# Side-chain edits in a minibinder against a fungal thiamine-binding protein domain

The site on this target, a thiamine-binding protein domain-containing protein from Basidiomycota, posed a problem of mixed chemistry. Its strands and neighbouring loops placed hydrophobic side chains beside acidic, basic and backbone groups, so a binder had to cover greasy surface without leaving polar atoms unpaired.

Target sequence: MYCCADFCLIPFGSFSLNPDNSSVADELAVVQRILAETRLTHKLNGHGTELEGEWDAVTSAVKSCHQALHDLGVHRICSDIRISTRIDKASGDGANAAKVKAVEDILRK

Starting binder, 90 residues: SDGDYEVFVFRGLSASDAYRVIRMLENARRRIAAFINQKPNEGYLILTRDKDNNVTVRLSRRAPPYLYSQLKRRILGLMDFFADDNDDHN

Computed backbone of the complex, before any changes:
């Protein structure tokens, strides 16, 4: 089942990859590296990370992001995740980009 | 005022966690607003941090109903996330 997802992954607790503790940029870089290894379509945006593909691949990729950060010593992680599916027409690579394009076209009128 | 806002307070956070709670809730506001094709409105969710890193969350009762309900779910979920391992707080 093809799905479109977006998620906001935030590490919490006593360990941070950034000693300053004011930023999650290092953790986001790990997330982007893990998603690149999946070869799934993904994009970092201003309010989270977009991800799309086959359901099991998408859900496994989010899990891999959590596992990679825990392996690096992050104690607690919270992710806010939205997953959408549809059956009324075909979905494929670029579905998230097509949705953004449609809204932008409406706003330009 | 209590009449215009439902108020939630996160206590006992480190400075880093207080900042990250605010970031997560701000991102949720933007993501939910985008989902329902509405522009973000900072007045729907007001976040303040005091000198002790208590985070006060004011959720506007005037927010669109879907945005209100989804934001409240995230706020309560985060409050439960930071509760101790004892379930008597839920």
């Amino acid at each position: 089942m093809y799905c479109c997802a977006d998620f906001c992954l935030i590490p919490f607790g006593s360990f941070s990859l950034n000693p300053d503790n004011s930023s999650v940029a290092d953790e986001l870089a790990v997330v982007q590296r893990i998603l690149a290894e999946t070869r799934l379509t993904h994009k970092l945006n201003g309010h989270g990370t977009e991800l799309e593909g086959e359901w099991d691949a998408v859900t496994s990729a989010v899990k891999s992001c959590h596992q990679a950060l825990h392996d690096l010593g992050v104690h607690r992680i919270c992710s806010d995740i939205r997953i959408s599916t549809r059956i009324d027409k075909a979905s494929g690579d670029g579905a998230n980009a097509a949705k953004v394009k449609a809204v932008e076209d409406i706003l330009r009128k | 005022s209590d009449g215009d806002y439902e108020v939630f307070v996160f206590r006992g956070l480190s400075a880093s966690d207080a900042y990250r709670v605010i970031r997560m809730l701000e991102n949720a506001r933007r993501r939910i607003a985008a989902f329902i094709n509405q522009k973000p409105n900072e007045g729907y969710l007001i976040l303040t941090r005091d000198k002790d890193n208590n985070v006060t969350v004011r959720l506007s009762r005037r927010a669109p109903p879907y945005l209100y309900s989804q934001l409240k779910r995230r706020i309560l979920g985060l409050m439960d996330f930071f509760a101790d391992d004892n379930d008597d707080h839920n």

All complexes were modelled, and every binding outcome was predicted from them rather than measured. Each step edited the binder then standing as the running best.

## Step 1: p.Asp17Gly, p.Arg30Asn and p.Phe35Gln

These edits fell in helix 1 of the starting binder, which had no reliable pose from which to read contacts. Together they weakened predicted binding. The variant could not be placed reliably either, leaving the loss unexplained, and the start remained the running best.

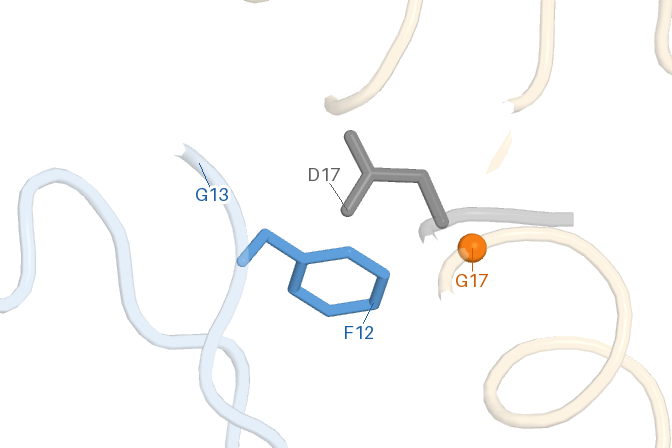
Binder p.Asp17Gly near target Phe12 and Gly13, with the old side chain gray, the new one orange and target residues blue. Only one of the repeated predictions is pictured each time, with dashes for its possible hydrogen bonds; only those that persist from model to model count as bonds in the text.

## Step 2: p.Arg30Met

Arg30 in helix 1, still without assignable contacts, became methionine. After this edit, predicted affinity was far higher, and the variant became the running best. The binder now adopted a defined pose, with Met30 against target His47. A flexible nonpolar chain probably suited that ring better than a charged one.

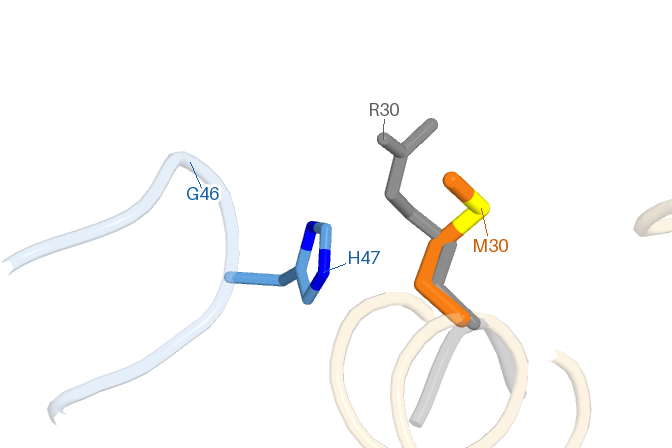
Binder p.Arg30Met beside target Gly46 and His47.

## Step 3: p.Phe82Leu

Phe82 in helix 2 rested on target Phe12. Carrying leucine there, the binder formed a predicted interaction that roughly matched that of the running best, and the edit was not kept. Leucine made the same contact, suggesting that an aromatic ring was dispensable.

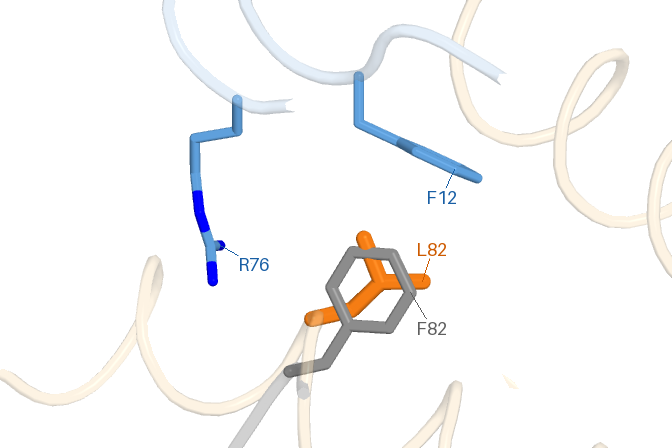
Binder p.Phe82Leu near target Phe12 and Arg76.

## Step 4: p.Ala28Arg

Ala28 in helix 1 grazed target Asp80. Arginine at this position greatly weakened predicted binding. No dependable pose remained, so the long side chain may have lacked room, despite the nearby acid.

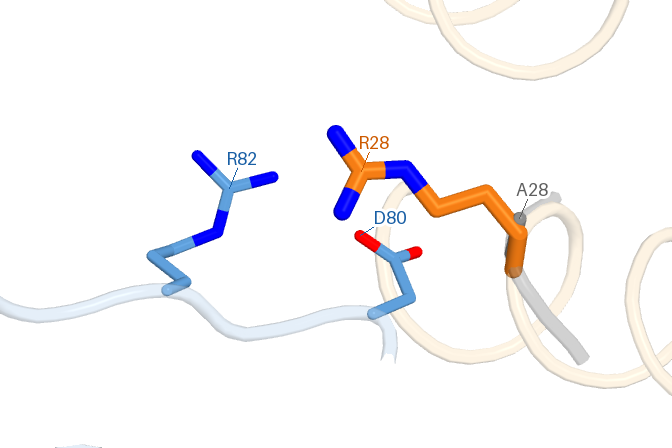
Binder p.Ala28Arg laid onto the earlier pose, near target Asp80 and Arg82.

## Step 5: p.Asn27Gly

Asn27 in helix 1 lay against target Cys8 and His47. After the change to glycine, modelled affinity was far lower. Gly27 only brushed His47, while binder Arg31 traded hydrogen bonds to the backbone of target Asp6 and Asp80 for bonding to that of His47. Asparagine may have helped position Arg31, and glycine may also have loosened the helix.

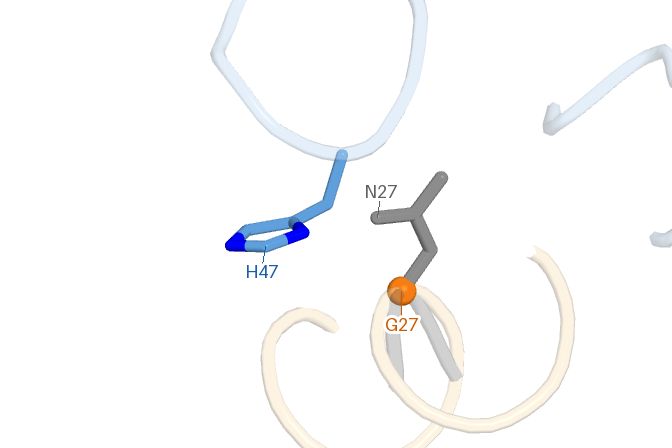
Binder p.Asn27Gly beside target His47, with the old binder laid onto the new pose.

## Step 6: p.Arg23Leu

Arg23 in helix 1 made marginal contact with target Val24 and Leu28. Carrying leucine, the binder formed a predicted interaction stronger than that of the running best, and the edit was carried forward. Leu23 settled against target Ile10 and Val24, an aliphatic patch that probably favored hydrocarbon over charge.

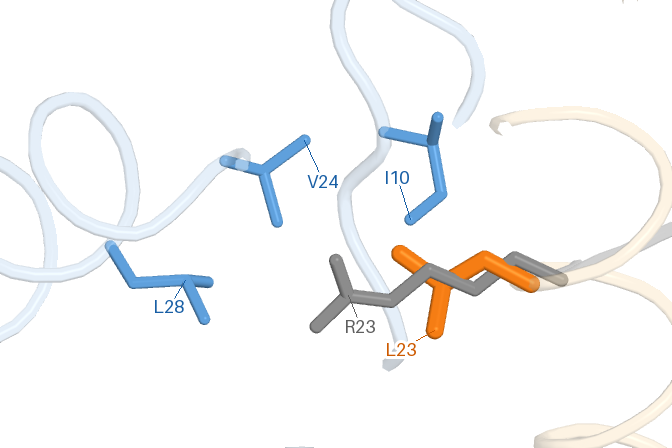
Binder p.Arg23Leu with target Ile10, Val24 and Leu28.

## Step 7: p.Ala28Gly, p.Arg31Met and p.Phe82Asp

Arg31 in helix 1 formed salt bridges and backbone hydrogen bonds with target Asp6 and Asp80. Binder Ala28 skimmed target Asp80, and Phe82 met target Phe12. The three edits sharply weakened predicted binding. The pose became uncertain, plausibly through loss of the arginine's network, although no edit was isolated.

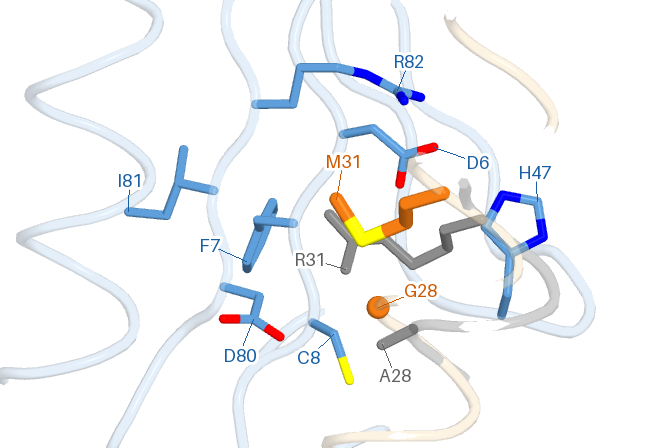
Binder p.Arg31Met and p.Ala28Gly near target Asp6, His47, Asp80 and Arg82.

## Step 8: p.Asp17Ile, p.Arg20Tyr and p.Asp84Tyr

In helix 1, Asp17 touched target Phe12 and bonded to the Gly13 backbone, while Arg20 hydrogen-bonded to target Ser16 and the backbone of Pro11, Ser22 and Ser23. Asp84 in helix 2 just reached target Arg76. After these edits, predicted affinity was far lower. No credible pose emerged, perhaps because the polar links to the target's loops were gone.

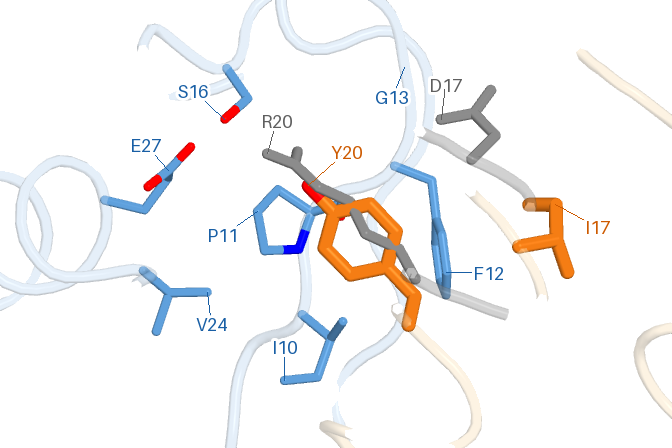
Binder p.Arg20Tyr and p.Asp17Ile near target Pro11, Phe12, Gly13 and Ser16.

## Step 9: p.Phe82Leu

Phe82, still against target Phe12, was changed again, now with Leu23 in the binder. The modelled interaction about matched that of the running best, so phenylalanine stayed. Leucine again reached Phe12, and the shifts elsewhere apparently mattered little.

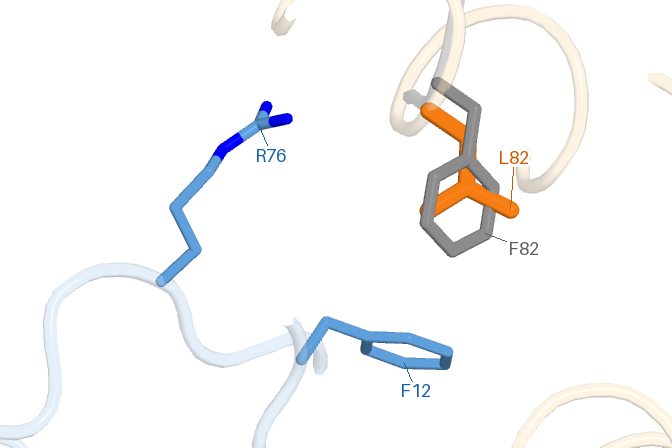
Binder p.Phe82Leu near target Phe12 and Arg76, with the old binder laid onto the new pose.

## Step 10: p.Arg31Lys

Arg31 bridged target Asp6 and Asp80 and lay along Phe7, Cys8 and His47. Lysine in its place greatly weakened predicted binding. It kept the Asp6 salt bridge but lost Asp80 and the backbone hydrogen bonds. Charge alone seemed insufficient, probably because spanning both acids required arginine's broad guanidinium group.

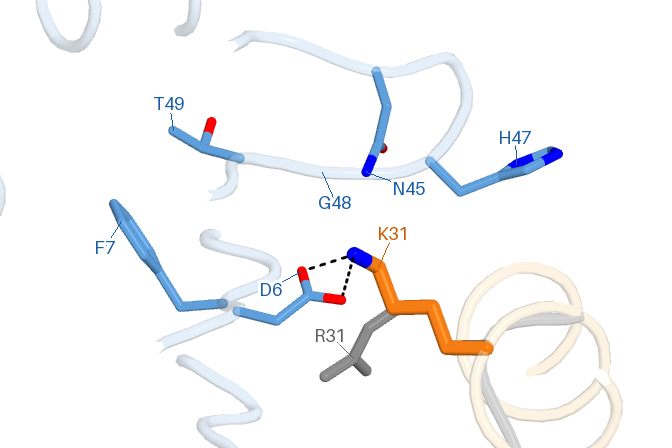
Binder p.Arg31Lys near target Asp6, Phe7 and His47, with the old binder laid onto the new pose.

## Step 11: p.Met24Tyr, p.Asn27Met and p.Phe82Tyr

Met24 in helix 1 covered target Ile10, Phe12 and Cys78 through Asp80. Asn27 met target Cys8 and His47, and Phe82 met target Phe12. After the edits, computed affinity was far lower. Tyr24 retained Ile10, Cys78 and Asp80, Met27 kept its neighbours, and Tyr82 only skimmed Phe12 and target Arg76. Burying hydroxyls or losing the amide could have been costly, but the effects were inseparable.

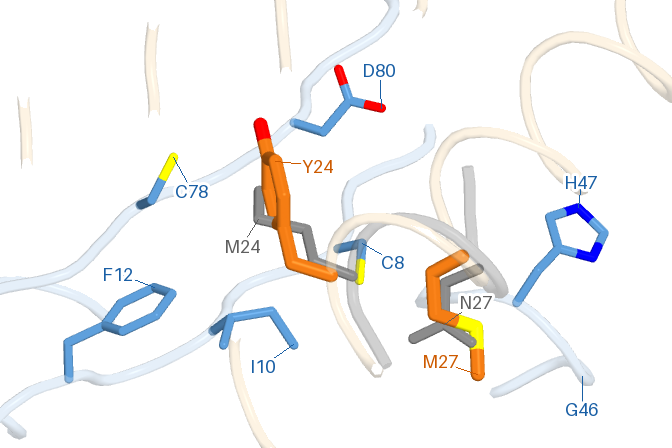
Binder p.Met24Tyr and p.Asn27Met with target Cys8, Ile10, His47 and Cys78.

## Step 12: p.Asn27Met, p.Ile32Thr and p.Phe82Leu

Ile32 in helix 1 lightly touched target Arg82, while binder Asn27 and Phe82 sat as before. Carrying these edits, the binder formed a predicted interaction far weaker than that of the running best. Each replacement kept its partners, although binder Arg20 lost its bond to target Ser22. Since Leu82 alone had been neutral, suspicion fell on the other two edits.

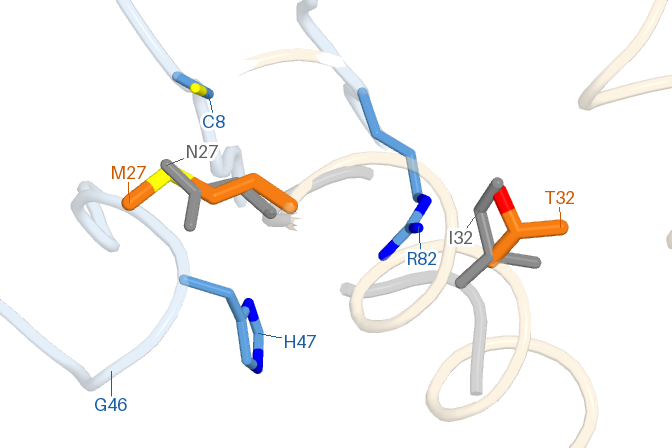
Binder p.Asn27Met and p.Ile32Thr near target Cys8, His47 and Arg82.

## Step 13: p.Asn27Val

Asn27, against target Cys8 and His47, was edited alone. Valine greatly weakened predicted binding. It touched the same residues, and only the bond from binder Arg20 to target Ser22 disappeared, so the contacts explained little. As with glycine and methionine, asparagine's shape or polarity may have been missed.

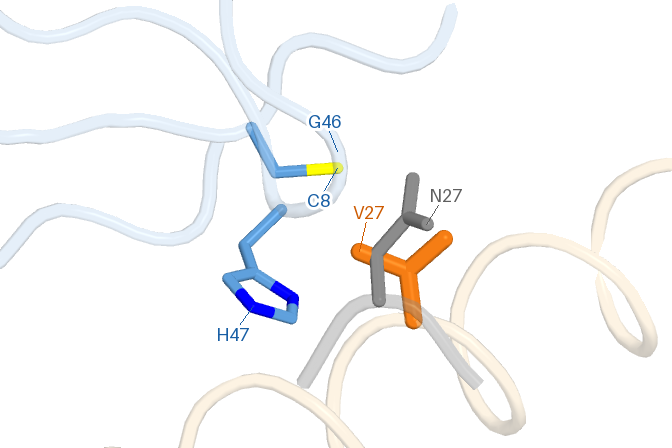
Binder p.Asn27Val beside target Cys8, Gly46 and His47.

## Step 14: p.Tyr19Ser, p.Met24Phe and p.Asp84Gly

Tyr19 in helix 1 leaned on target Ser22, Met24 covered the patch around target Ile10 and Cys78, and Asp84 grazed target Arg76. After these edits, predicted affinity was higher, and all three entered the running best. Ser19 and Gly84 made no lasting target contact, while Phe24 lay on target Ile10, Cys78 and Asp80. The rigid ring may have fitted well, but its contribution was not isolated. Binder Arg20 again lost target Ser22, suggesting that this bond was expendable.

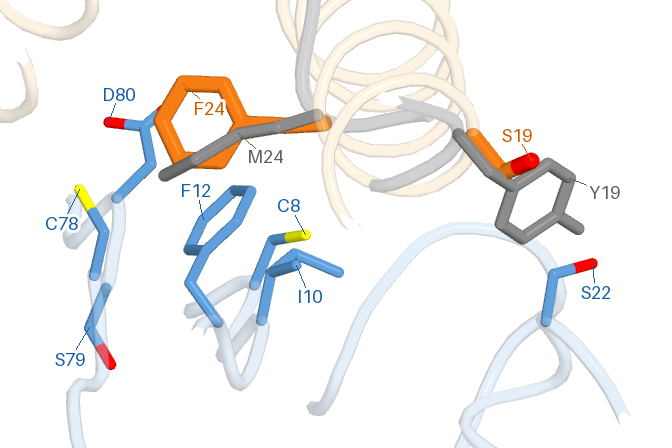
Binder p.Met24Phe and p.Tyr19Ser with target Ile10, Ser22, Cys78 and Asp80.

## Step 15: p.Arg20Ser

Arg20 stretched across target Ile10, Pro11, Phe12 and Val24, bonding to the backbone of Pro11 and Ser23. Carrying serine, the binder formed a modelled interaction far weaker than that of the running best. Ser20 retained only the Pro11 bond and the Phe12 contact, and was probably too short to join both loops.

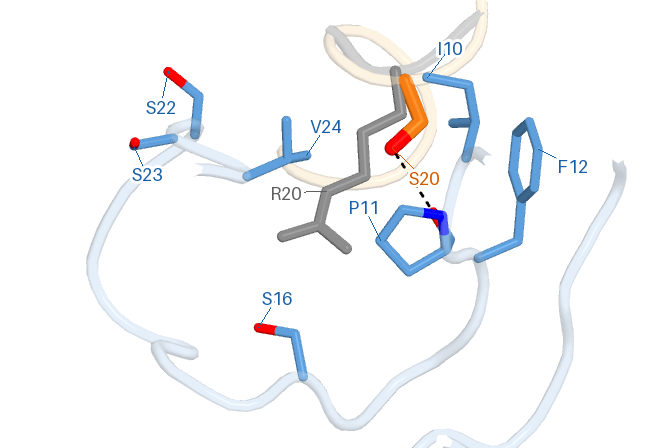
Binder p.Arg20Ser near target Ile10, Pro11, Phe12, Ser23 and Val24.

## Step 16: p.Arg20Ser, p.Phe35Arg and p.His89Asp

Arg20 spanned the target loops, Phe35 in helix 1 rested on target Arg82, and His89, in a binder loop, had no consistent partner. The combined edits greatly weakened predicted binding. Ser20 again fell short, Arg35 approached the like charge of Arg82, and Asp89 remained unengaged. Judging from step 15, the serine alone could have accounted for the loss.

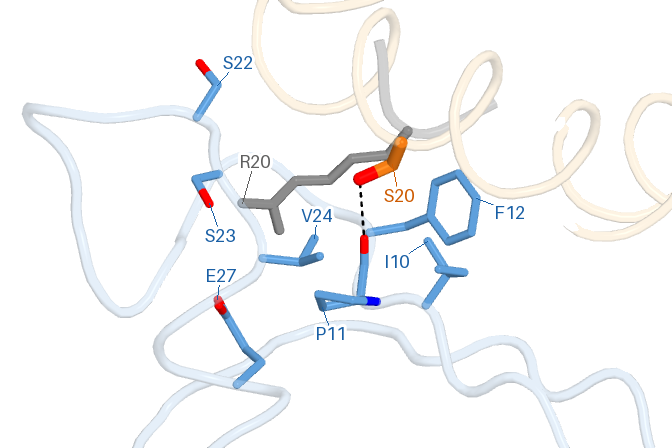
Binder p.Arg20Ser near target Pro11, Phe12, Ser23 and Glu27.

## Step 17: p.Arg74Tyr

Arg74 in helix 2 formed a salt bridge with target Asp80. After the change to tyrosine, predicted affinity was lower. Tyr74 still touched Asp80 and hydrogen-bonded to it, but a neutral hydroxyl probably could not replace the charge pairing.

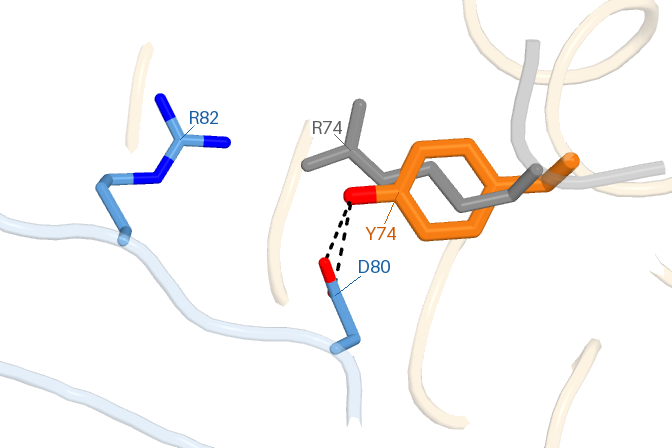
Binder p.Arg74Tyr beside target Asp80 and Arg82.

## Step 18: p.Phe82Ile

Phe82 remained against target Phe12. Carrying isoleucine, the binder formed a predicted interaction about equal to that of the running best, which was retained. Ile82 preserved the contact, again suggesting that hydrophobicity mattered more than shape here.

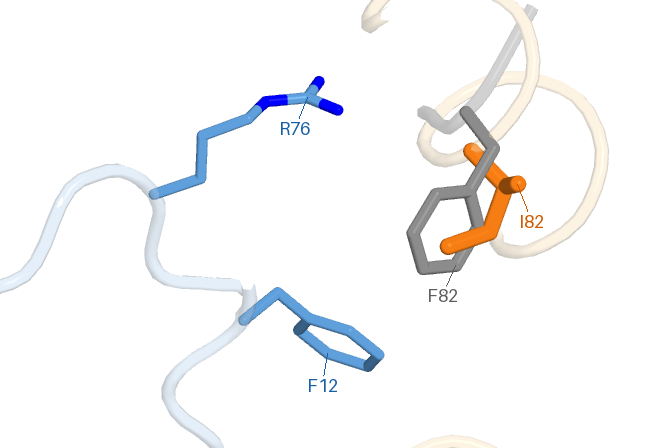
Binder p.Phe82Ile near target Phe12 and Arg76.

## Step 19: p.Phe35Arg

Phe35, resting on target Arg82, was edited alone. Arginine left predicted binding essentially as it was and was not kept. It lay against Arg82 despite their like charges, perhaps because solvent screened the repulsion. This supported Ser20 as the main liability in step 16.

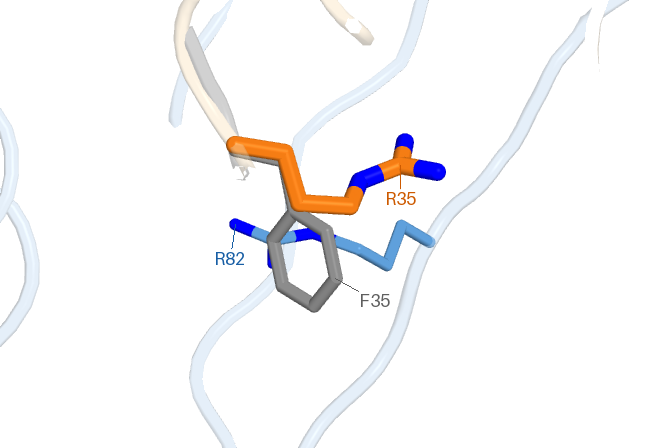
Binder p.Phe35Arg beside target Arg82.

## The overall best and what this target wants

The variant from step 14 was the overall best, with a confidently modelled interface and far better predicted binding than the start. It carried p.Tyr19Ser, p.Arg23Leu, p.Met24Phe, p.Arg30Met and p.Asp84Gly.

Final sequence: SDGDYEVFVFRGLSASDASRVILFLENARMRIAAFINQKPNEGYLILTRDKDNNVTVRLSRRAPPYLYSQLKRRILGLMDFFAGDNDDHN

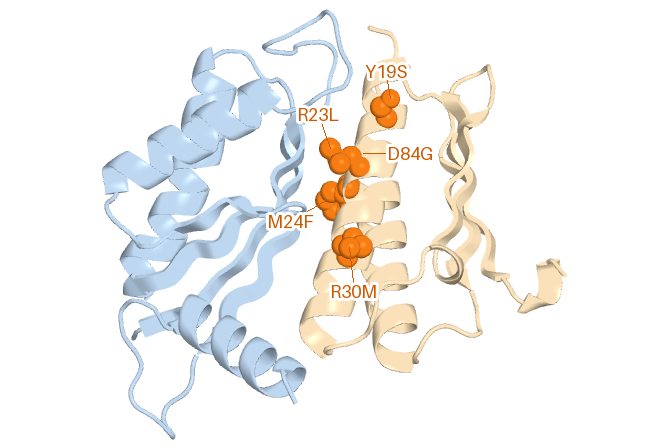
The final complex, with the target pale blue, the binder pale orange and side chains differing from the start as orange spheres.

The predictions favored a first helix anchored by two arginines: Arg20 reaching the target's loop backbone, and Arg31 bridging target Asp6 and Asp80. Between them, they favored nonpolar side chains, with Leu23 on target Ile10 and Val24, Met30 on target His47 and, less certainly, Phe24 over the strands. Binder position 27 did best as asparagine and position 28 as a small alanine.

In helix 2, the models preferred a positive Arg74 opposite target Asp80, and accepted phenylalanine, leucine or isoleucine at position 82. Binder Leu78 and Phe81 also covered target Phe12, and binder Asp85 paired with target Arg76, but these were never varied. The predictions argued against shortening either anchor, replacing Asn27, crowding position 28, or placing arginine at binder positions 23 and 30.